# Side-chain changes in a minibinder against a rhodanese-like domain

## The starting design

The starting design is a helical minibinder of 69 residues, set against a rhodanese-like domain-containing protein from Hydrotalea sp., whose sequence here may be only one domain of the protein. Nothing has been tested at the bench: all structures and all effects on binding are a model's predictions.

Target sequence: MKTFFLSGAIVIDVRTNTTYQKAHANGTTNIPFEQLKNAIPVLLQINRVYILVCETGASSSIAVNILRAAGIEAYNGGCWQQLNELLFC

Starting binder sequence: MSREELKIRVKILVALIPNYGSEEARKIASELEKKAEKGEDEAEVMKLAMKLLKMLNKELDKREKERNQ

Structure prediction before any mutation:
Amino acid sequence: MKTFFLSGAIVIDVRTNTTYQKAHANGTTNIPFEQLKNAIPVLLQINRVYILVCETGASSSIAVNILRAAGIEAYNGGCWQQLNELLFC
Amino acid sequence: MSREELKIRVKILVALIPNYGSEEARKIASELEKKAEKGEDEAEVMKLAMKLLKMLNKELDKREKERNQ
């Protein structure tokens, strides 16, 4: 199991902006799932490792596949709330 | 690239700056967001977006070097 947070990866929360604004993990960036394909050109030019989170891990799993199909290194971070739990372990 | 595509790319790029950009990049991101929203001067918007992208990559490279030291 990899510790993505310490590797300098960029953490993207793919929930809707409305749910993100209500509560989210500190240090994450919101790119709603339906806008992710539009973000690919920018994400490619940054050439970093991306960790995708969402409410349950389901949407972020799909988001990882979308990014990887475009040649972007990405990993599923799962539920955004559990990301904070990993930081305490 | 269409006007709409440019606005979307600007929005995505600007969203990354608070957590990953330098302080100078945050100033440029604020200016870029205002210009892109008003739809004025597409050439200047493109120029600022390219500058901001280069600044973001430089800041990320700097942080990676400091982490590896």

The binder meets the target with its first and third helices. On helix 1, I8, R9, I12 and L13 cover a target helix at N38, A39, P41 and V42. Further along, binder L16 rests against target T29. Binder N19 touches target G27 and hydrogen-bonds to the backbone of T28, while binder Y20 lies against target I10 and bonds to the backbone of V11 and G27.

On helix 3, L53, L56 and N57 meet target Q45 and I46. Binder L60 lies alongside target R48, which forms salt bridges with binder D61 and E64, and binder R67 reaches the target's S7 and G8.

Each variant is compared with the parent sequence, the best design up to that point.

## L53T

L53T is predicted to be damaging. Leucine at this helix 3 position sits against target Q45, whereas threonine only grazes Q45 and I46. Binder N57 gains contact with I46, but the shorter, more polar side chain at 53 probably leaves this patch less well covered.

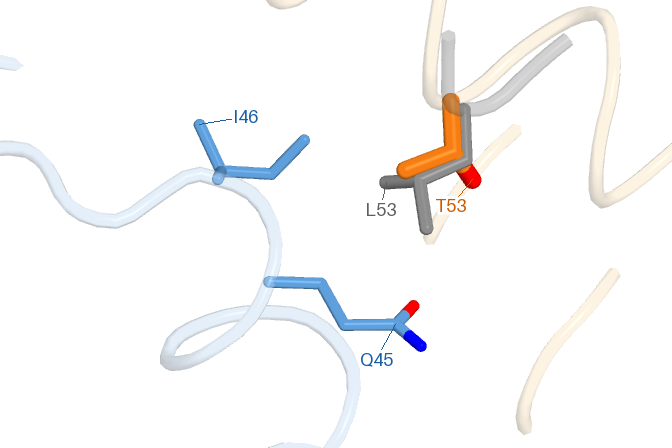
L53T beside target Q45 and I46, with the old side chain in gray, the new one in orange and target residues in blue. The close-ups each come from a single predicted structure, whose polar contacts are dashed; the text goes by what most predictions agree on, which may be fewer bonds.

## Y20M/N57W

With Y20M/N57W, the binder is far less likely to bind, by the model, and cannot be placed reliably on the target. Methionine lacks the ring and hydroxyl of the tyrosine that meets target I10, V11 and G27. Tryptophan puts a bulky ring where a small amide bonded to the backbone of target Q45. Either change could be responsible.

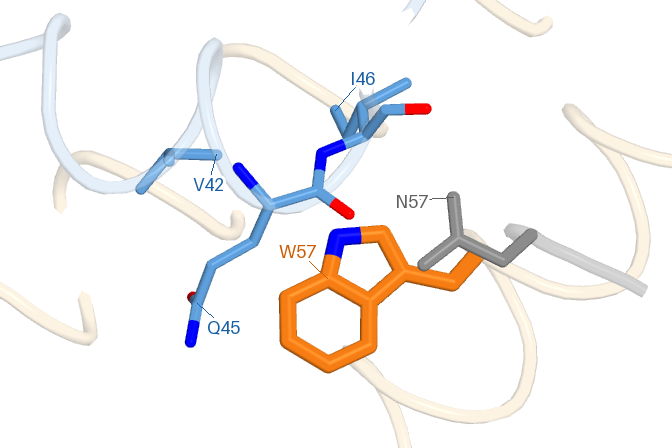
N57W near target V42, Q45 and I46, with the variant laid onto the earlier design's pose.

## I8A/N57K

The modelled interface improves with I8A/N57K. On helix 1, alanine only brushes target N38, against which isoleucine rested. On helix 3, lysine keeps the hydrogen bond to the backbone of target Q45 and also lies against Q45 and I46. Its long hydrocarbon stem and charged tip plausibly suit this mix of nonpolar surface and polar backbone, although the gain cannot be assigned to either change alone. Both enter the parent sequence.

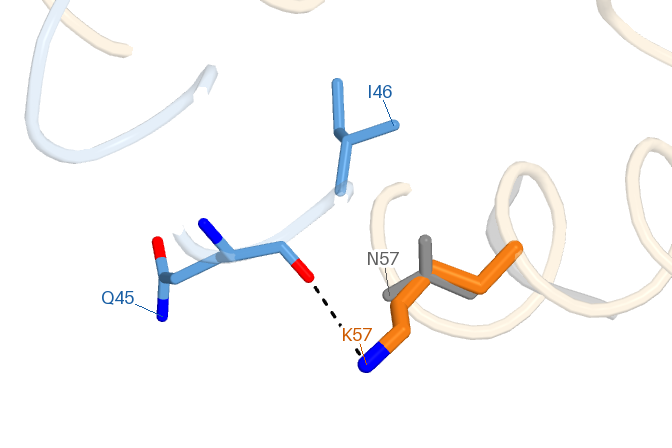
N57K with target Q45 and I46.

## L16I/L48S

L16I/L48S is expected to hurt binding. Binder L16 gives up its steady contact with target T29, and isoleucine makes only glancing contacts with I10, T29, L43 and I46. Binder position 48, on helix 3, has no lasting contact with the target as leucine or serine, so any effect there would presumably be indirect.

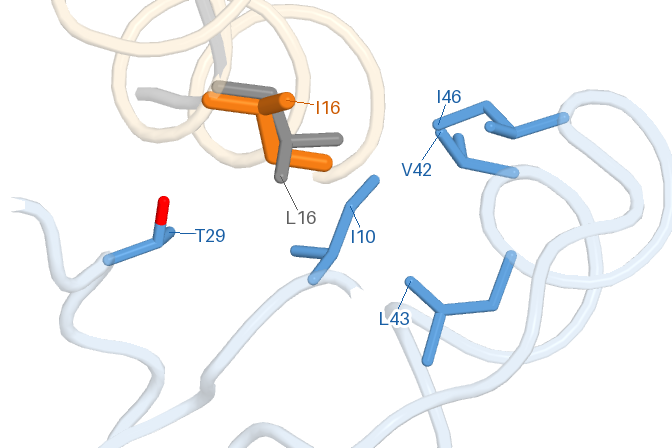
L16I among target I10, T29, V42, L43 and I46.

## L16I

On its own, L16I also makes the binder less likely to bind, by the model. The same faint contacts replace the one with target T29, so this change is enough to set the design back without L48S. Isoleucine matches leucine in size but branches closer to the backbone, which suggests that shape matters in this largely hydrophobic hollow.

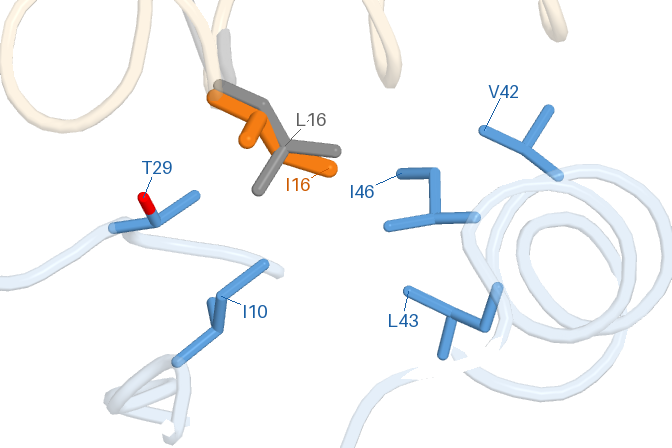
The single change L16I, with target I10, T29, V42, L43 and I46.

## N19K

N19K is predicted to be severely damaging. Lysine still touches target G27, but the hydrogen bond from binder position 19 to the backbone of T28 is gone. A short amide appears to hold this part of helix 1 against the target in a way that a long, flexible amine cannot.

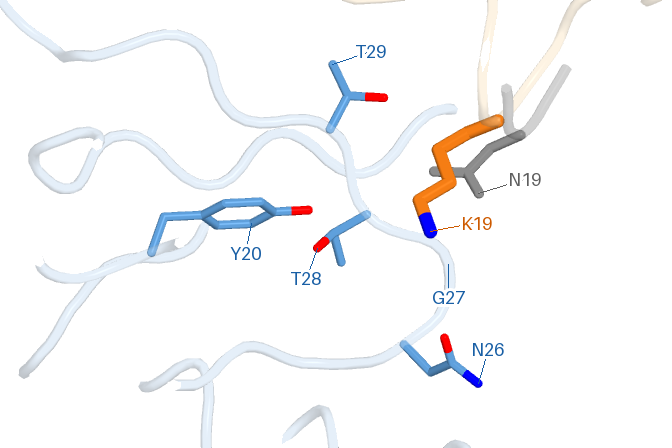
Binder N19K near the target's Y20, N26, G27, T28 and T29.

## R67T

The modelled interface deteriorates with R67T. In the parent sequence, this arginine near the end of helix 3 hydrogen-bonds to the backbone of target L6 and S7. Threonine bonds to L6 and rests against it, but loses S7. The reach of arginine and its broad hydrogen-bonding head probably serve this stretch of backbone better.

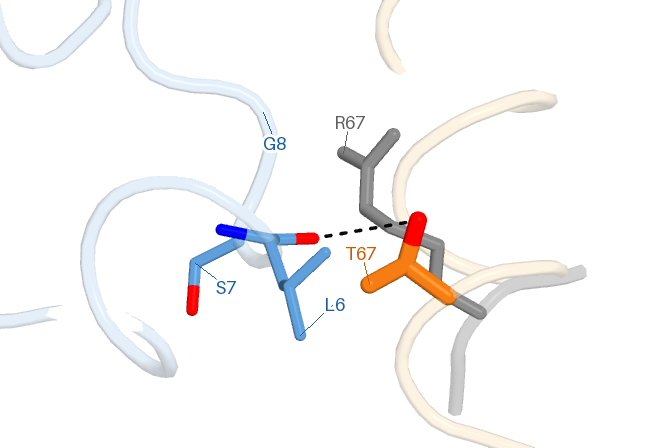
R67T beside target L6, S7 and G8.

## R9Q

R9Q is predicted to be advantageous. Glutamine lies against target P41 and V42, just as arginine did, and nearby binder I12 gains contact with target N38. One reading is that a smaller, neutral side chain covers these nonpolar residues while letting helix 1 settle more closely. R9Q joins I8A and N57K in the parent sequence.

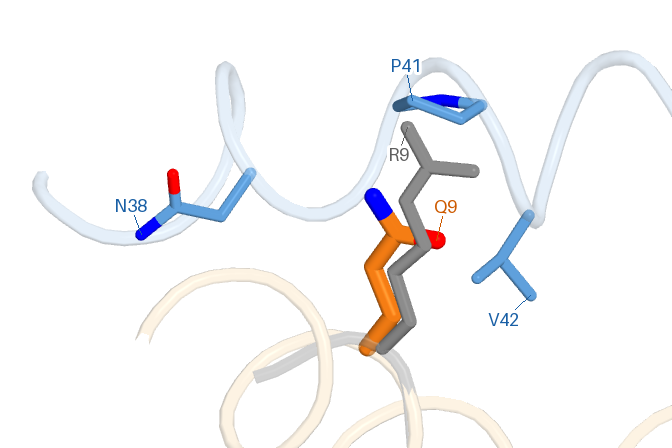
R9Q with target N38, P41 and V42.

## Q9D/N19Q

Q9D/N19Q is expected to hurt greatly, and the model finds no dependable placement for the binder. Aspartate brings a short, charged side chain to the nonpolar target P41 and V42. Glutamine lengthens the amide at binder position 19, which in the parent sequence bonds to the backbone of target G27 and T28. Both are plausible causes, and this variant does not separate them.

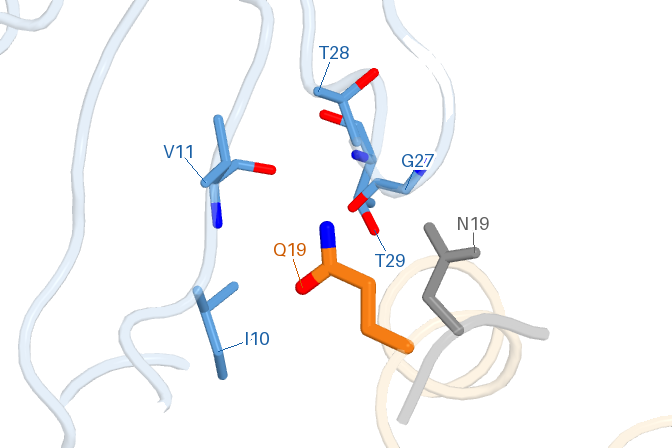
N19Q near target I10, V11, G27, T28 and T29, with the variant laid onto the earlier design's pose.

## M46Q/K62E

By the model, M46Q/K62E leaves the binder less likely to bind. Neither helix 3 position touches the target steadily, before or after. Elsewhere, however, binder Y20 loses its bond to target G27, E64 its salt bridge with target R48, and R67 its contact with target S7. A shift in the binder's fold or seating could account for these distant losses.

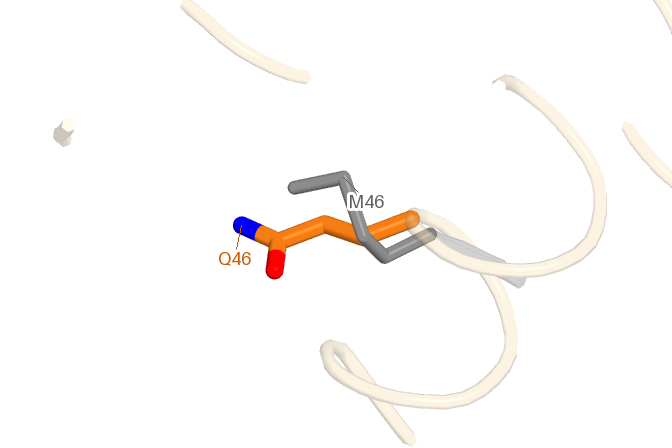
M46Q, with no target residue close enough to be drawn.

## P18N/K62E

P18N/K62E is predicted to be damaging. Again neither position makes steady contact with the target, yet the interface rearranges. Binder N19 gains a hydrogen bond to target T29 and R67 comes to rest against target L6, while I12 loses target V42 and K57 loses its hold on target Q45. Removing the rigid proline may reshape helix 1, but K62E, shared with the previous variant, could equally be the cause.

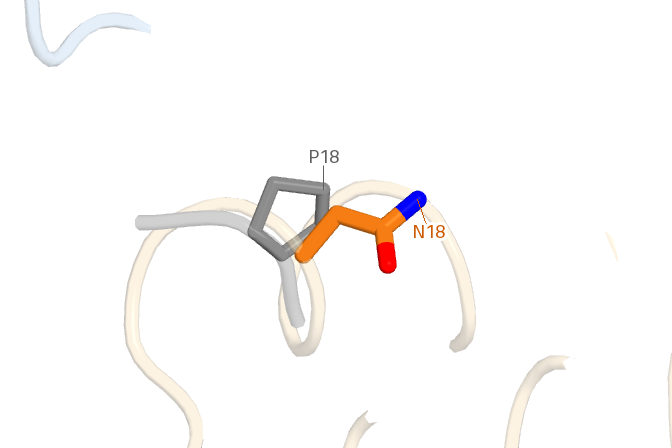
P18N, with no target residue near enough to appear.

## L13M

With L13M, the modelled interface deteriorates. Methionine keeps leucine's contact with target V42, but binder I12 loses target N38 and binder Y20 loses its bonds to the backbone of target V11 and G27. The longer side chain may displace helix 1 enough to disturb contacts on either side.

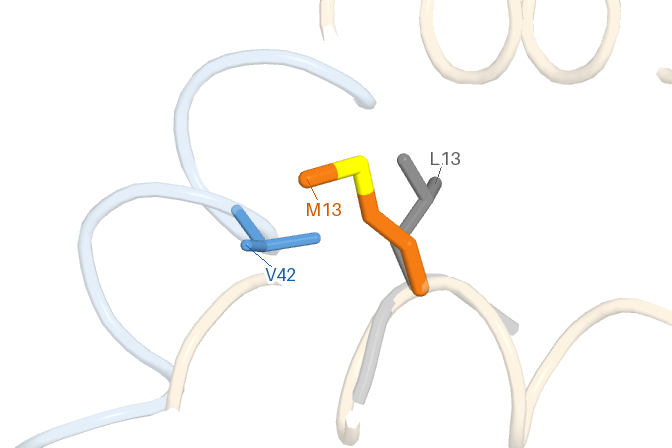
L13M against target V42.

## L16N

L16N makes the binder much less likely to bind, by the model, and its position on the target becomes uncertain. Leucine met target T29 in mostly hydrophobic surroundings, where an amide would probably shed water without finding new hydrogen-bond partners. Together with L16I, this suggests that the site needs both the shape and the nonpolar character of leucine.

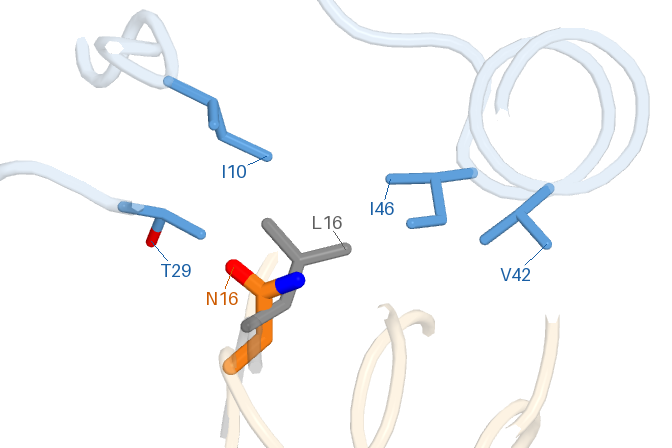
L16N near target I10, T29, V42 and I46, with the variant laid onto the earlier design's pose.

## E24A/R26Q

E24A/R26Q is predicted to be tolerated, with little difference either way. Both positions are on binder helix 2 and have no steady contact with the target in either form, which may explain why the pair of charges can be spared. The parent sequence stays as it is.

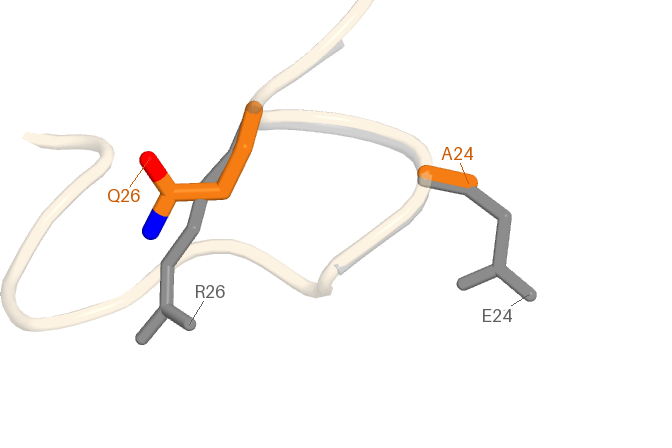
E24A/R26Q, with no target residue within drawing distance.

## R3Y/L16I

R3Y/L16I is expected to hurt. Binder position 3, at the start of helix 1, stays clear of the target. Isoleucine at 16 does keep contact with target T29 this time, but binder I12 loses target N38. The outcome agrees with the other L16I variants and suggests that touching T29 is not sufficient, although R3Y may also contribute.

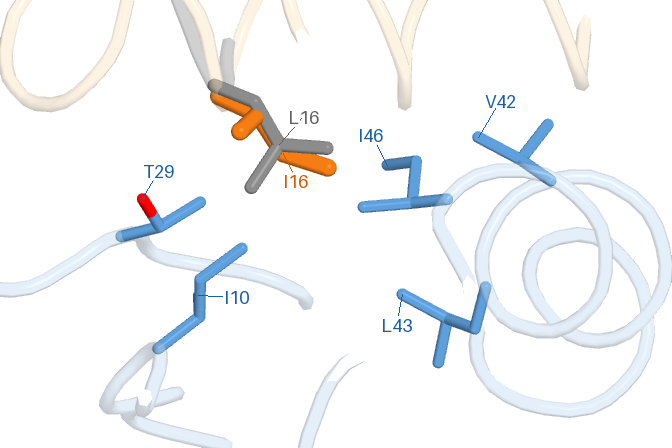
L16I from the R3Y/L16I variant, with target I10, T29, V42, L43 and I46.

## E4A/R67A

The modelled interface deteriorates under E4A/R67A. Binder position 4 has no steady target contact with either side chain. At 67, the arginine of the current parent sequence bonds to the backbone of target L6 and rests against S7, and alanine keeps neither interaction.

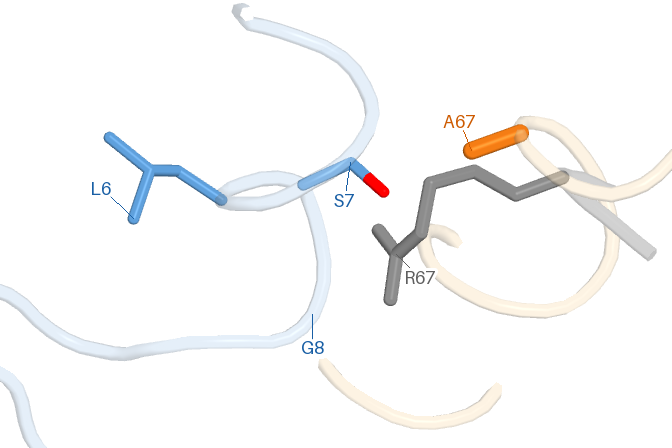
R67A from the E4A/R67A variant, with target L6, S7 and G8.

## R67A

R67A alone is likewise predicted to be damaging, so E4A is not needed to explain the previous result. Alanine here touches target L6, but has no side-chain hydrogen-bond donor and loses S7. As with threonine, a short residue seems unable to span what arginine does.

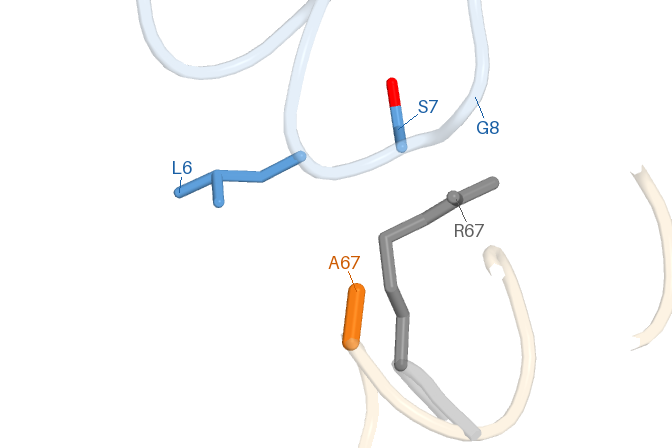
The single change R67A beside target L6, S7 and G8.

## N19D

N19D is expected to hurt binding. Aspartate stays in contact with target G27, but the bonds to the backbone of G27 and T28 disappear, and binder R67 loses target S7. Aspartate has nearly the shape of asparagine, but is charged and cannot donate a side-chain hydrogen bond. Since lysine also loses the backbone bonding, the site appears to need a donor of the right length.

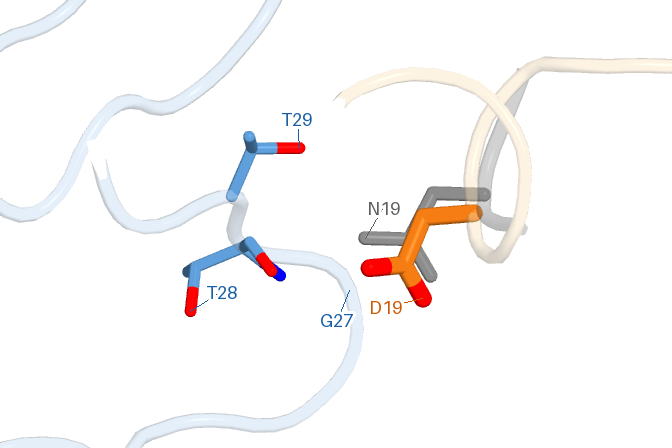
N19D with target G27, T28 and T29.

## The final design

The best design carries I8A/R9Q/N57K. By the model, it is far more likely to bind than the starting design, and its interface is predicted with confidence.

Final binder sequence: MSREELKAQVKILVALIPNYGSEEARKIASELEKKAEKGEDEAEVMKLAMKLLKMLKKELDKREKERNQ

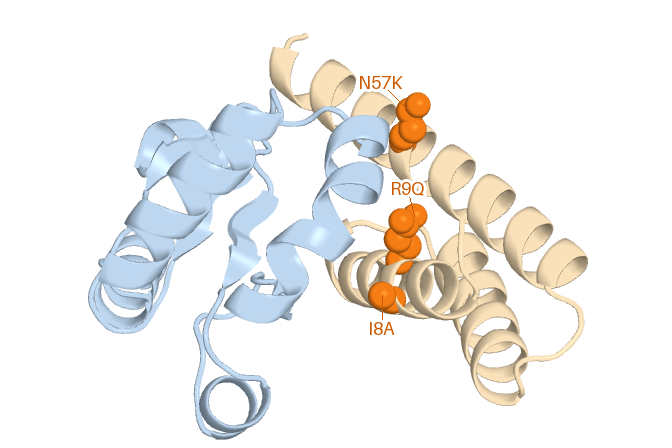
The whole final complex, with the target in pale blue, the binder in pale orange and the side chains that differ from the start as orange spheres.

## What this target wants from a binder

On helix 1, the predictions favor leucine at 16 against target T29 and asparagine at 19, bonding to the backbone of target G27 and T28. Binder Y20 adds contacts with target I10, V11 and G27, though it was never changed alone. Over the target helix from N38 to V42, the favored design places neutral glutamine at 9, isoleucine at 12 and leucine at 13, with alanine sufficient at 8.

On helix 3, the predictions favor leucine at 53 beside target Q45 and I46, and arginine at 67 to reach target L6 and S7. Lysine at 57 suits Q45 and I46, but shares its credit with I8A. Binder L56 covers target I46, and L60, D61 and E64 surround target R48 with nonpolar contact and complementary charge; these positions remain untested.

The predictions argue against a polar side chain or isoleucine at 16, lysine or aspartate at 19, methionine at 13, and short residues at 53 or 67. They also disfavor the pairs Y20M/N57W and Q9D/N19Q. Positions away from the target call for care as well: E24A/R26Q is tolerated, but both variants containing K62E lose modelled contacts elsewhere in the interface.